Q: What is the target?

A: It is the enamine deaminase RidA from Alphaproteobacteria. The site consists mainly of two loops, one rich in acidic residues, beside a helix and a strand.

Q: Here is the target sequence: MPLKLENPETVAAPLGRYTHTVEVPAGSGLVFVSGQVPVAPDGTVPPTLAQQADQVYANIIAVLAAKGIPPQNIIKLTTFFVEEADPDDSVRKARAKHLGEHRPASTAVCVRALVNPRWKIEIDAIALMP

And here is the starting minibinder: MSVMERYLRKLESTGMLQEFAKLIAQDRFDEMKAIVRREFEKLAGRKISEEELRELLKEVLRRIHRINPAVQ

Predicted starting complex, target first:
Amino acid sequence: MPLKLENPETVAAPLGRYTHTVEVPAGSGLVFVSGQVPVAPDGTVPPTLAQQADQVYANIIAVLAAKGIPPQNIIKLTTFFVEEADPDDSVRKARAKHLGEHRPASTAVCVRALVNPRWKIEIDAIALMP
Amino acid sequence: MSVMERYLRKLESTGMLQEFAKLIAQDRFDEMKAIVRREFEKLAGRKISEEELRELLKEVLRRIHRINPAVQ
Repeated sequence: MPLKLENPETVAAPLGRYTHTVEVPAGSGLVFVSGQVPVAPDGTVPPTLAQQADQVYANIIAVLAAKGIPPQNIIKLTTFFVEEADPDDSVRKARAKHLGEHRPASTAVCVRALVNPRWKIEIDAIALMP
Repeated sequence: MSVMERYLRKLESTGMLQEFAKLIAQDRFDEMKAIVRREFEKLAGRKISEEELRELLKEVLRRIHRINPAVQ
């Protein structure tokens, strides 16, 4: 009823924990989450991609929770990461931990750098207001 | 040509990169890693260190992304 997640058979199945389209009801309110960076509430930046991905997802969840929005209401994620390869599968594991089986629309791109060179990953989100 | 380069060329020529992409999409990353370790060690005739395996996995993943850029 709230979100409609679909993978049309006219394109290849998703190659990860995402869905090709996420449709929202007409007249829905939306929340746009500014890119979350791997800065903890105490201002520290953990050193590894795994720790940073976990922190970024935790920050997204916390921002949404402040508005009473559950992770299942996430419509779209955009992921920017510096390292093209993730040999520990850290980013996908962080998504699974924080979103469970929820598979929003998703874009992931590798970039040369983020604003702070210590940051390995940044994620923004769009979510459905309840 | 290094053993790593020989292995990577083998992956490109045999279609294994597509199979690895499928494993990743199915949440079977650890199975893909195990296959990479086993096949490399057979080709090299030696054990691979964890440090070298991480570098090899980076090269494998870069090649997967070139043929399947949407793999997440």

How are changes judged?

A: Each step is compared with the template, the best design so far. Structures and outcomes alike are model predictions, with no binding measurements behind them. Mutated residues always belong to the binder, and their contact partners to the target.

Q: The first step changes arginine 54 to tyrosine and glutamine 72 to asparagine. Arg54 forms a salt bridge with Asp88, while Gln72 hydrogen-bonds to Leu15 and Ser106 and rests against Tyr18 and Ala108. What happens?

A: The pair scores below the template and cannot be placed reliably. Lost charge or shorter reach could be responsible.

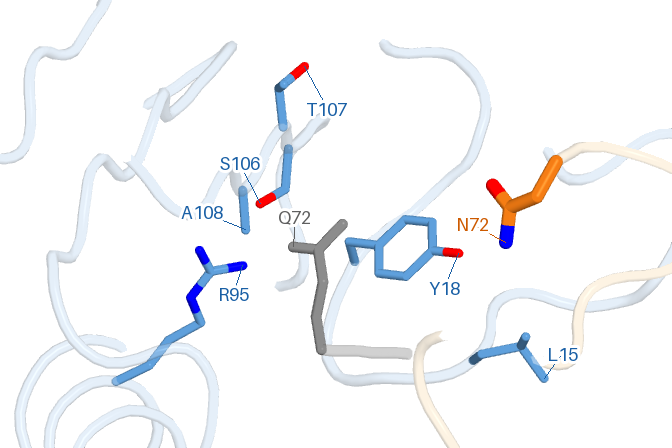
Glutamine 72 to asparagine, overlaid on the earlier pose near Leu15, Tyr18 and Ser106, with the old side chain gray, the new orange and target residues blue. These views use one predicted model apiece and draw its polar contacts as dashes; the text counts only contacts that most of the models share.

Q: What about arginine 54 to glutamine, at that salt bridge, with valine 71 to leucine, where valine touches Leu15?

A: This is computed to be favorable and becomes the template. Gln54 hydrogen-bonds to Asp88 and meets Pro87, and Leu71 stays against Leu15. The binder's Leu61 gains Pro87, though its His65 loses a bond to the Glu84 backbone. Better nonpolar packing may explain the gain.

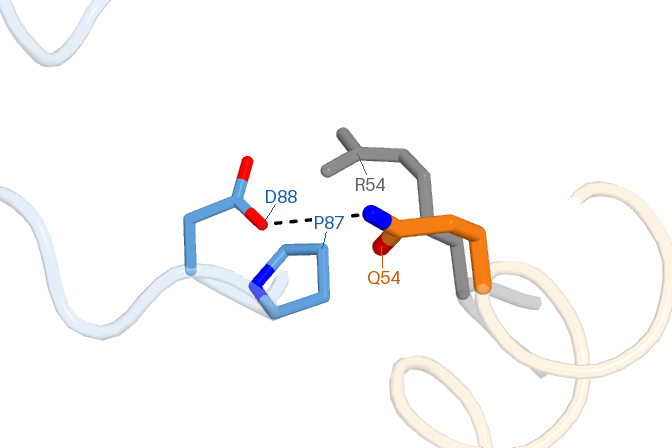
Arginine 54 to glutamine, with Pro87 and Asp88.

Q: Next come leucine 61 to histidine and alanine 70 to valine. Leu61 covers Ala85, Asp86 and Pro87; the Ala70 backbone bonds to Tyr18.

A: They score far below the template, with no dependable pose. A polar ring may suit that patch poorly, or valine may crowd the binder's tail.

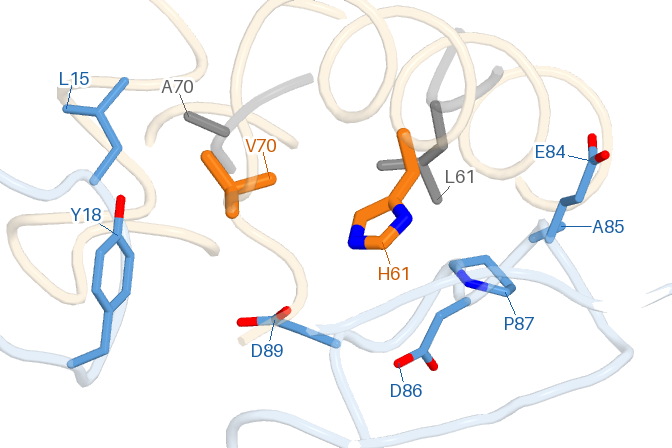
Leucine 61 to histidine and alanine 70 to valine, with Tyr18, Ala85 and Pro87.

Q: And phenylalanine 29 to methionine with glutamine 54 to asparagine? Phe29 lies against Pro87 and Asp89, and Gln54 reaches Pro87 and Asp88.

A: The result is computed to be strongly unfavorable, and the binder's position becomes uncertain. Either mutation could loosen the packing around Pro87.

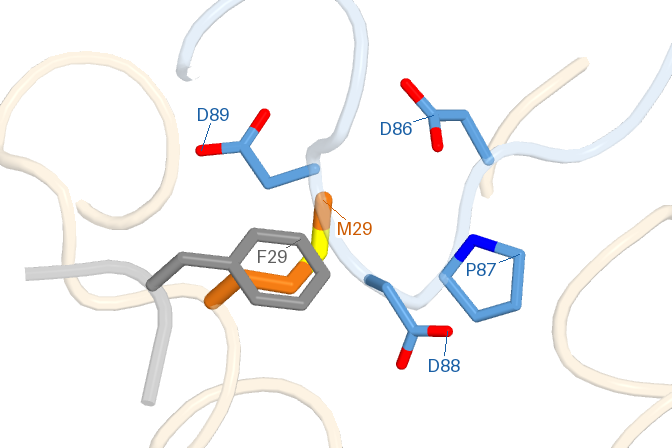
Phenylalanine 29 to methionine, with Pro87 and Asp89.

Q: Ala25 and Leu71 both touch the target's Leu15. How do alanine 25 to arginine and leucine 71 to glutamine fare?

A: They score far below the template, and no trustworthy complex emerges. Polar side chains are probably poor neighbors for that leucine.

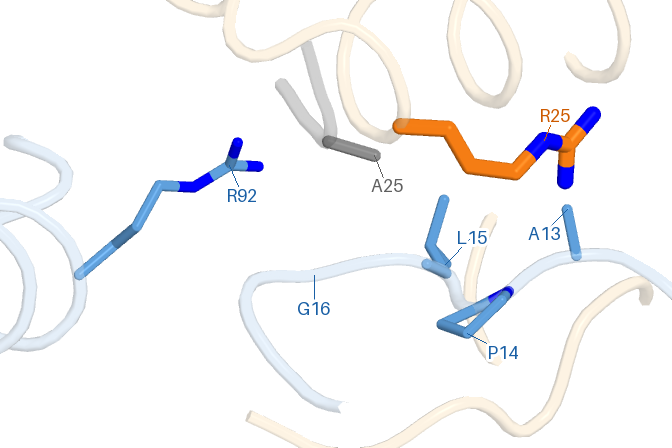
Alanine 25 to arginine, with Leu15 and Gly16.

Q: Consider aspartate 27 to glutamate and leucine 71 to phenylalanine. Asp27 pairs with Arg17 and Arg92, and Leu71 with Leu15.

A: This is computed to be very unfavorable, leaving the pose unresolved. Charge is preserved, so added length or bulk is the likelier problem.

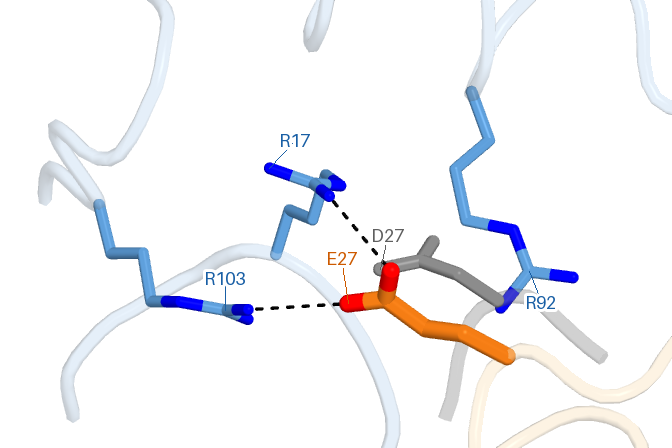
Aspartate 27 to glutamate, with Arg17 and Arg92.

Q: What of glutamine 54 to arginine and alanine 70 to glycine? Gln54 contacts Pro87 and Asp88; Ala70 bonds to Tyr18 through its backbone.

A: The pair scores above the template and replaces it. Arg54 keeps Pro87 and restores the Asp88 salt bridge, Gly70 keeps its bond, and the binder's Arg62 now pairs with Glu83. Charge pairing, a more flexible tail or both may help.

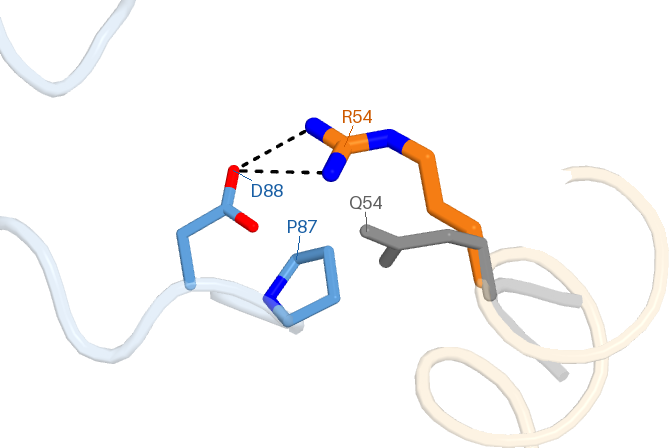
Glutamine 54 to arginine, with Pro87 and Asp88.

Q: Now take histidine 65 to arginine and glycine 70 to alanine. His65 only grazes Glu84, and Gly70 bonds to Tyr18.

A: They are computed to be unfavorable. Yet Arg65 reaches Phe81 and bonds to the Glu84 backbone, and Ala70 retains Tyr18, so the contacts don't explain it.

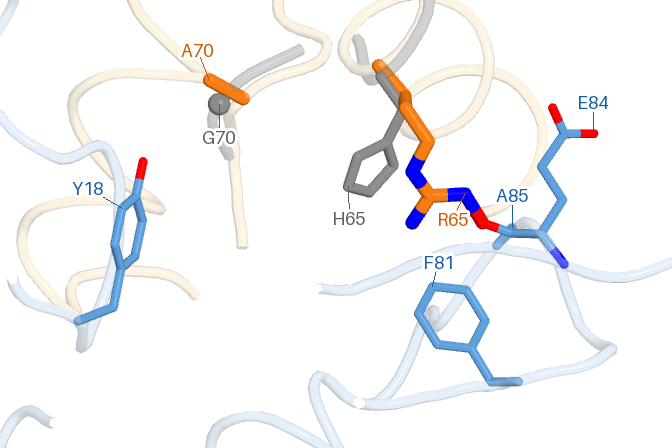
Histidine 65 to arginine and glycine 70 to alanine, with Tyr18, Phe81 and Glu84.

Q: How about aspartate 27 to asparagine and arginine 62 to alanine? Asp27 forms salt bridges with Arg17 and Arg92, and Arg62 with Glu83.

A: That scores far below the template. Asn27 merely touches Arg17, and Ala62 has no lasting partner. Losing charge pairs on both loops is the likely cost.

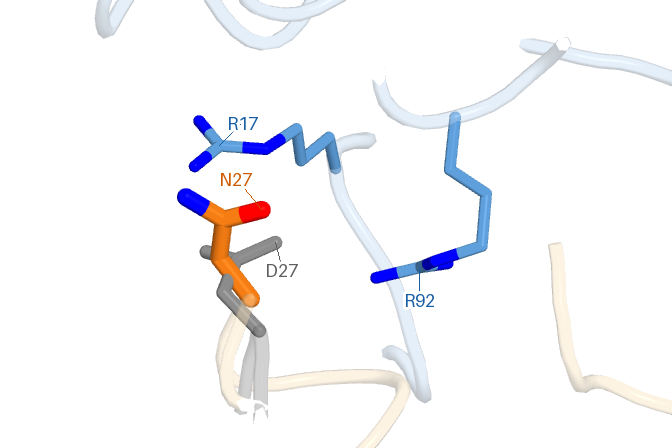
Aspartate 27 to asparagine, with Arg17 and Arg92.

Q: And methionine 4 to arginine with isoleucine 67 to valine, where neither original residue consistently meets the target?

A: These are computed to be favorable and form the new template. Neither replacement has a stable contact, so any benefit is presumably indirect, perhaps through the binder's own fold.

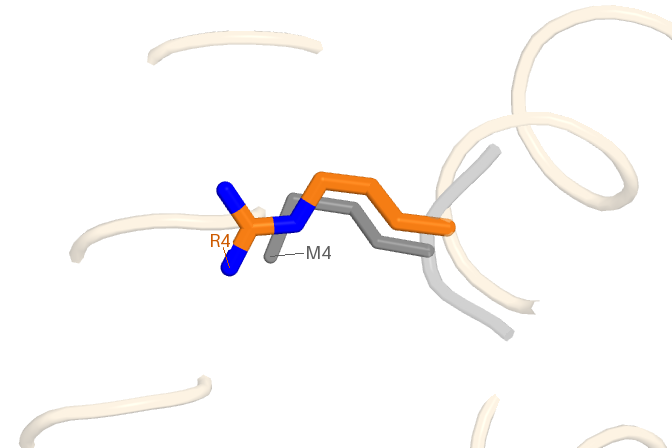
Methionine 4 to arginine, with no target residue near enough to draw.

Q: What follows from leucine 61 to phenylalanine and arginine 62 to proline? Leu61 spans Ala85 through Pro87; Arg62 pairs with Glu83 and touches Glu84 and Ala85.

A: The variant scores far below the template. Phe61 keeps its partners, but Pro62 retains only Glu84. Proline removes the salt bridge and probably disturbs the helix.

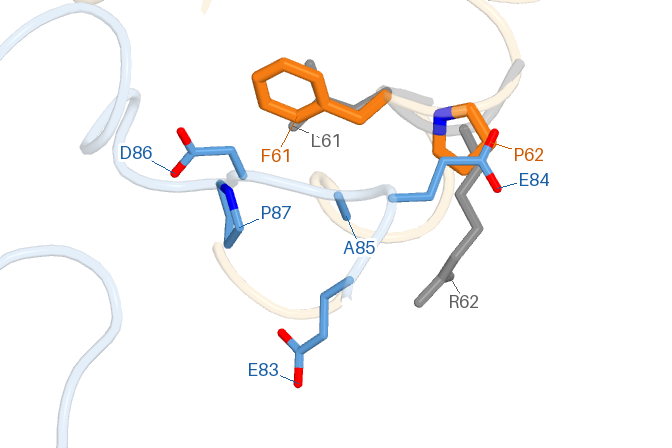
Leucine 61 to phenylalanine and arginine 62 to proline, with the loop from Glu83 to Pro87.

Q: Take phenylalanine 29 to tyrosine and glutamine 72 to leucine. Phe29 meets Pro87 and Asp89; Gln72 bonds to Leu15, Arg92 and Ser106 and touches Tyr18 and Ala108.

A: This is computed to be strongly unfavorable. Tyr29 adds a bond to the Pro87 backbone, but Leu72 only touches Phe81 and Ala108, and Gly70 releases Tyr18. The tail's lost hydrogen bonds probably outweigh the addition.

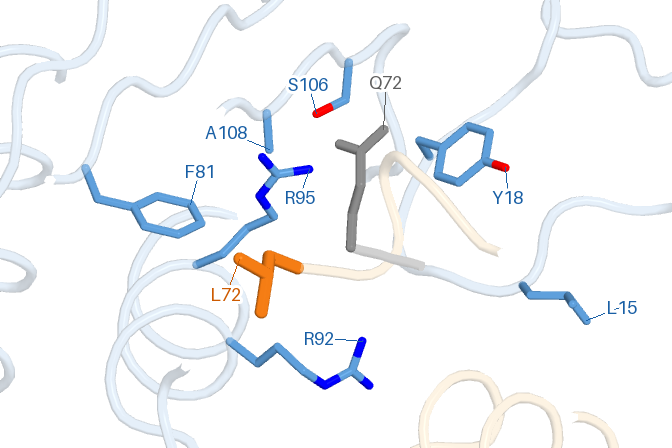
Glutamine 72 to leucine, with Leu15, Phe81, Ser106 and Ala108.

Q: What about glycine 70 to alanine, at the Tyr18 bond, and glutamine 72 to phenylalanine, in that same network?

A: Together they score far below the template. Ala70 just brushes Leu15 and Tyr18, and Phe72 meets only Phe81. An aromatic ring apparently cannot replace glutamine's polar anchoring.

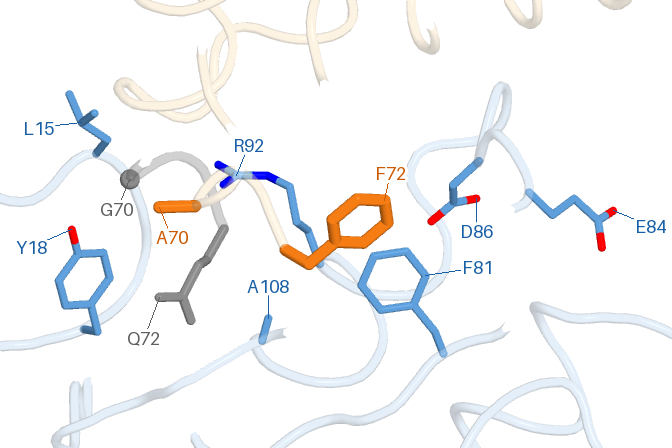
Glycine 70 to alanine and glutamine 72 to phenylalanine, with Leu15, Tyr18 and Phe81.

Q: And valine 67 to isoleucine with leucine 71 to phenylalanine? Val67 has no regular partner, while Leu71 touches Leu15.

A: They are computed to be very unfavorable. Ile67 makes no lasting contact and Phe71 still touches Leu15, so the contacts offer no explanation.

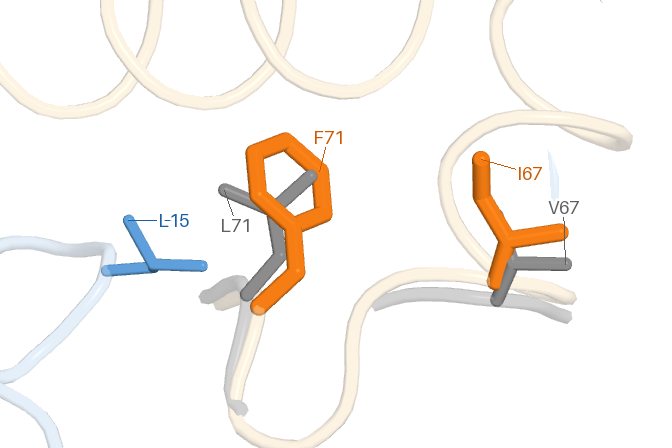
Valine 67 to isoleucine and leucine 71 to phenylalanine, with Leu15.

Q: In this template His65 bonds to the Glu84 backbone, and Gly70 to Tyr18. How do histidine 65 to asparagine and glycine 70 to alanine do?

A: They score far below it. Asn65 keeps its bond, but Ala70 loses Tyr18, and the binder's Ile24, Lys58 and Leu61 shed contacts. The binder may sit less snugly.

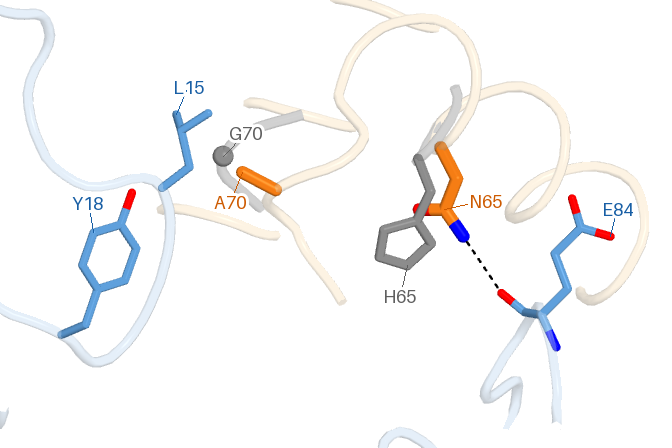
Histidine 65 to asparagine and glycine 70 to alanine, with Leu15, Tyr18 and Glu84.

Q: Consider arginine 54 to asparagine and glutamine 72 to glutamate. Arg54 holds Pro87 and Asp88; Gln72 bonds to Leu15, Arg92 and Ser106.

A: The combination is computed to be strongly unfavorable. Glu72 keeps most contacts and gains a salt bridge with Arg95, but loses the Ser106 backbone bond. Asn54 hardly reaches Pro87 and misses Asp88, suggesting it is too short.

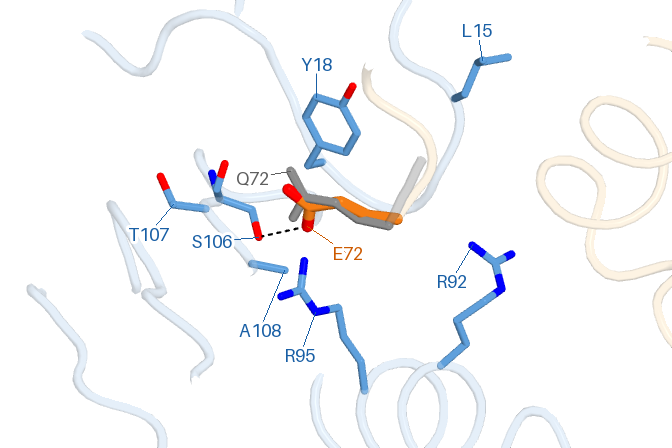
Glutamine 72 to glutamate, with Arg92, Arg95 and Ser106.

Q: What of alanine 25 to valine, against Leu15, and leucine 61 to phenylalanine, against Ala85, Asp86 and Pro87?

A: This scores below the template. Val25 adds Gly16, but Phe61 loses Pro87 and the binder's Arg62 loses its Glu83 salt bridge. Extra bulk may shift the helix along the acidic loop.

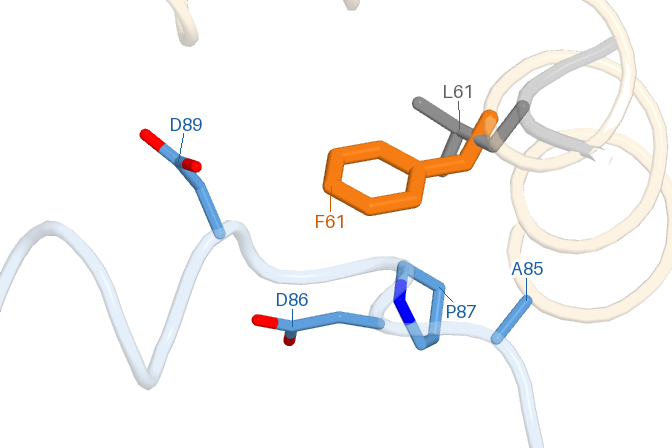
Leucine 61 to phenylalanine, with Ala85, Asp86 and Pro87.

Q: And lysine 58 to isoleucine with glycine 70 to isoleucine? Lys58 lies along Ala85 and Pro87, and Gly70 bonds to Tyr18.

A: These are computed to be very unfavorable. Ile58 keeps both partners, but Ile70 loses Tyr18 and Gln72 loses the Ser106 backbone. Branching may distort the tail, and the lost charge near the acidic loop may also matter.

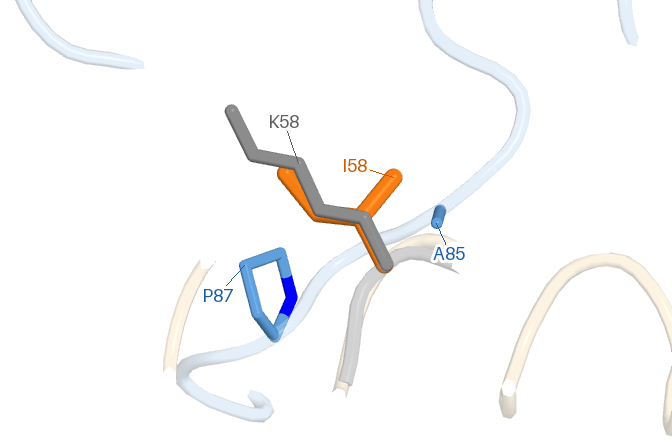
Lysine 58 to isoleucine, with Ala85 and Pro87.

Q: How about arginine 54 to tyrosine and glycine 70 to alanine? Arg54 engages Pro87 and Asp88, and Gly70 engages Tyr18.

A: The pair scores far below the template. Ala70 keeps its bond and Tyr54 keeps Pro87, but the Asp88 salt bridge disappears, a plausible cause.

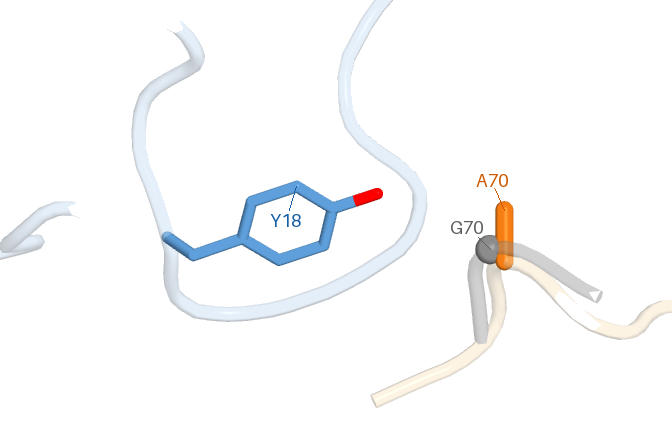
Glycine 70 to alanine, with Tyr18.

Q: Which design is best overall?

A: The current template, which scores far above the start and has a confidently predicted interface. It carries methionine 4 to arginine, isoleucine 67 to valine, alanine 70 to glycine and valine 71 to leucine.

Its sequence is: MSVRERYLRKLESTGMLQEFAKLIAQDRFDEMKAIVRREFEKLAGRKISEEELRELLKEVLRRIHRVNPGLQ

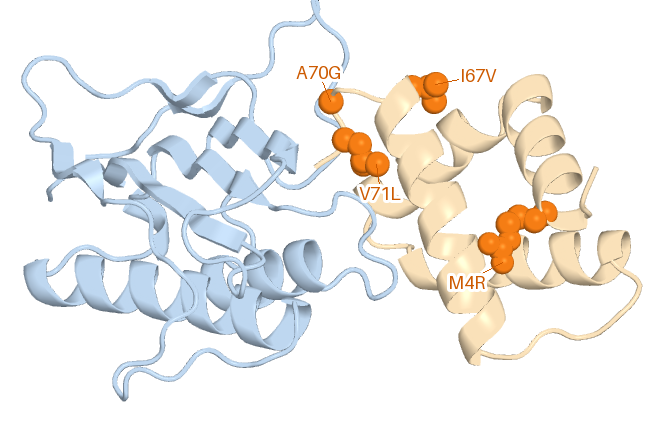
The final complex, with the target pale blue, the binder pale orange and side chains that differ from the start as orange spheres.

Q: What does this target want from a binder?

A: Mutations came in pairs, so individual preferences are inferences. Along the acidic loop, the predictions favor the binder's Arg54 and Arg62 pairing with Asp88 and Glu83, His65 beside Glu84, and Phe29, Leu57, Lys58 and Leu61 packed around Pro87. They favor a short acid at binder position 27 for Arg17 and Arg92, and modest nonpolar residues, Ala25 and Leu71, against the target's Leu15. In the tail, they favor a flexible Gly70 bonding to Tyr18 and Gln72 anchored at Leu15 and Ser106.

They disfavor designs with asparagine or tyrosine at 54, rings at 61 or 71, proline or alanine at 62, branching at 70, or nonpolar residues at 72.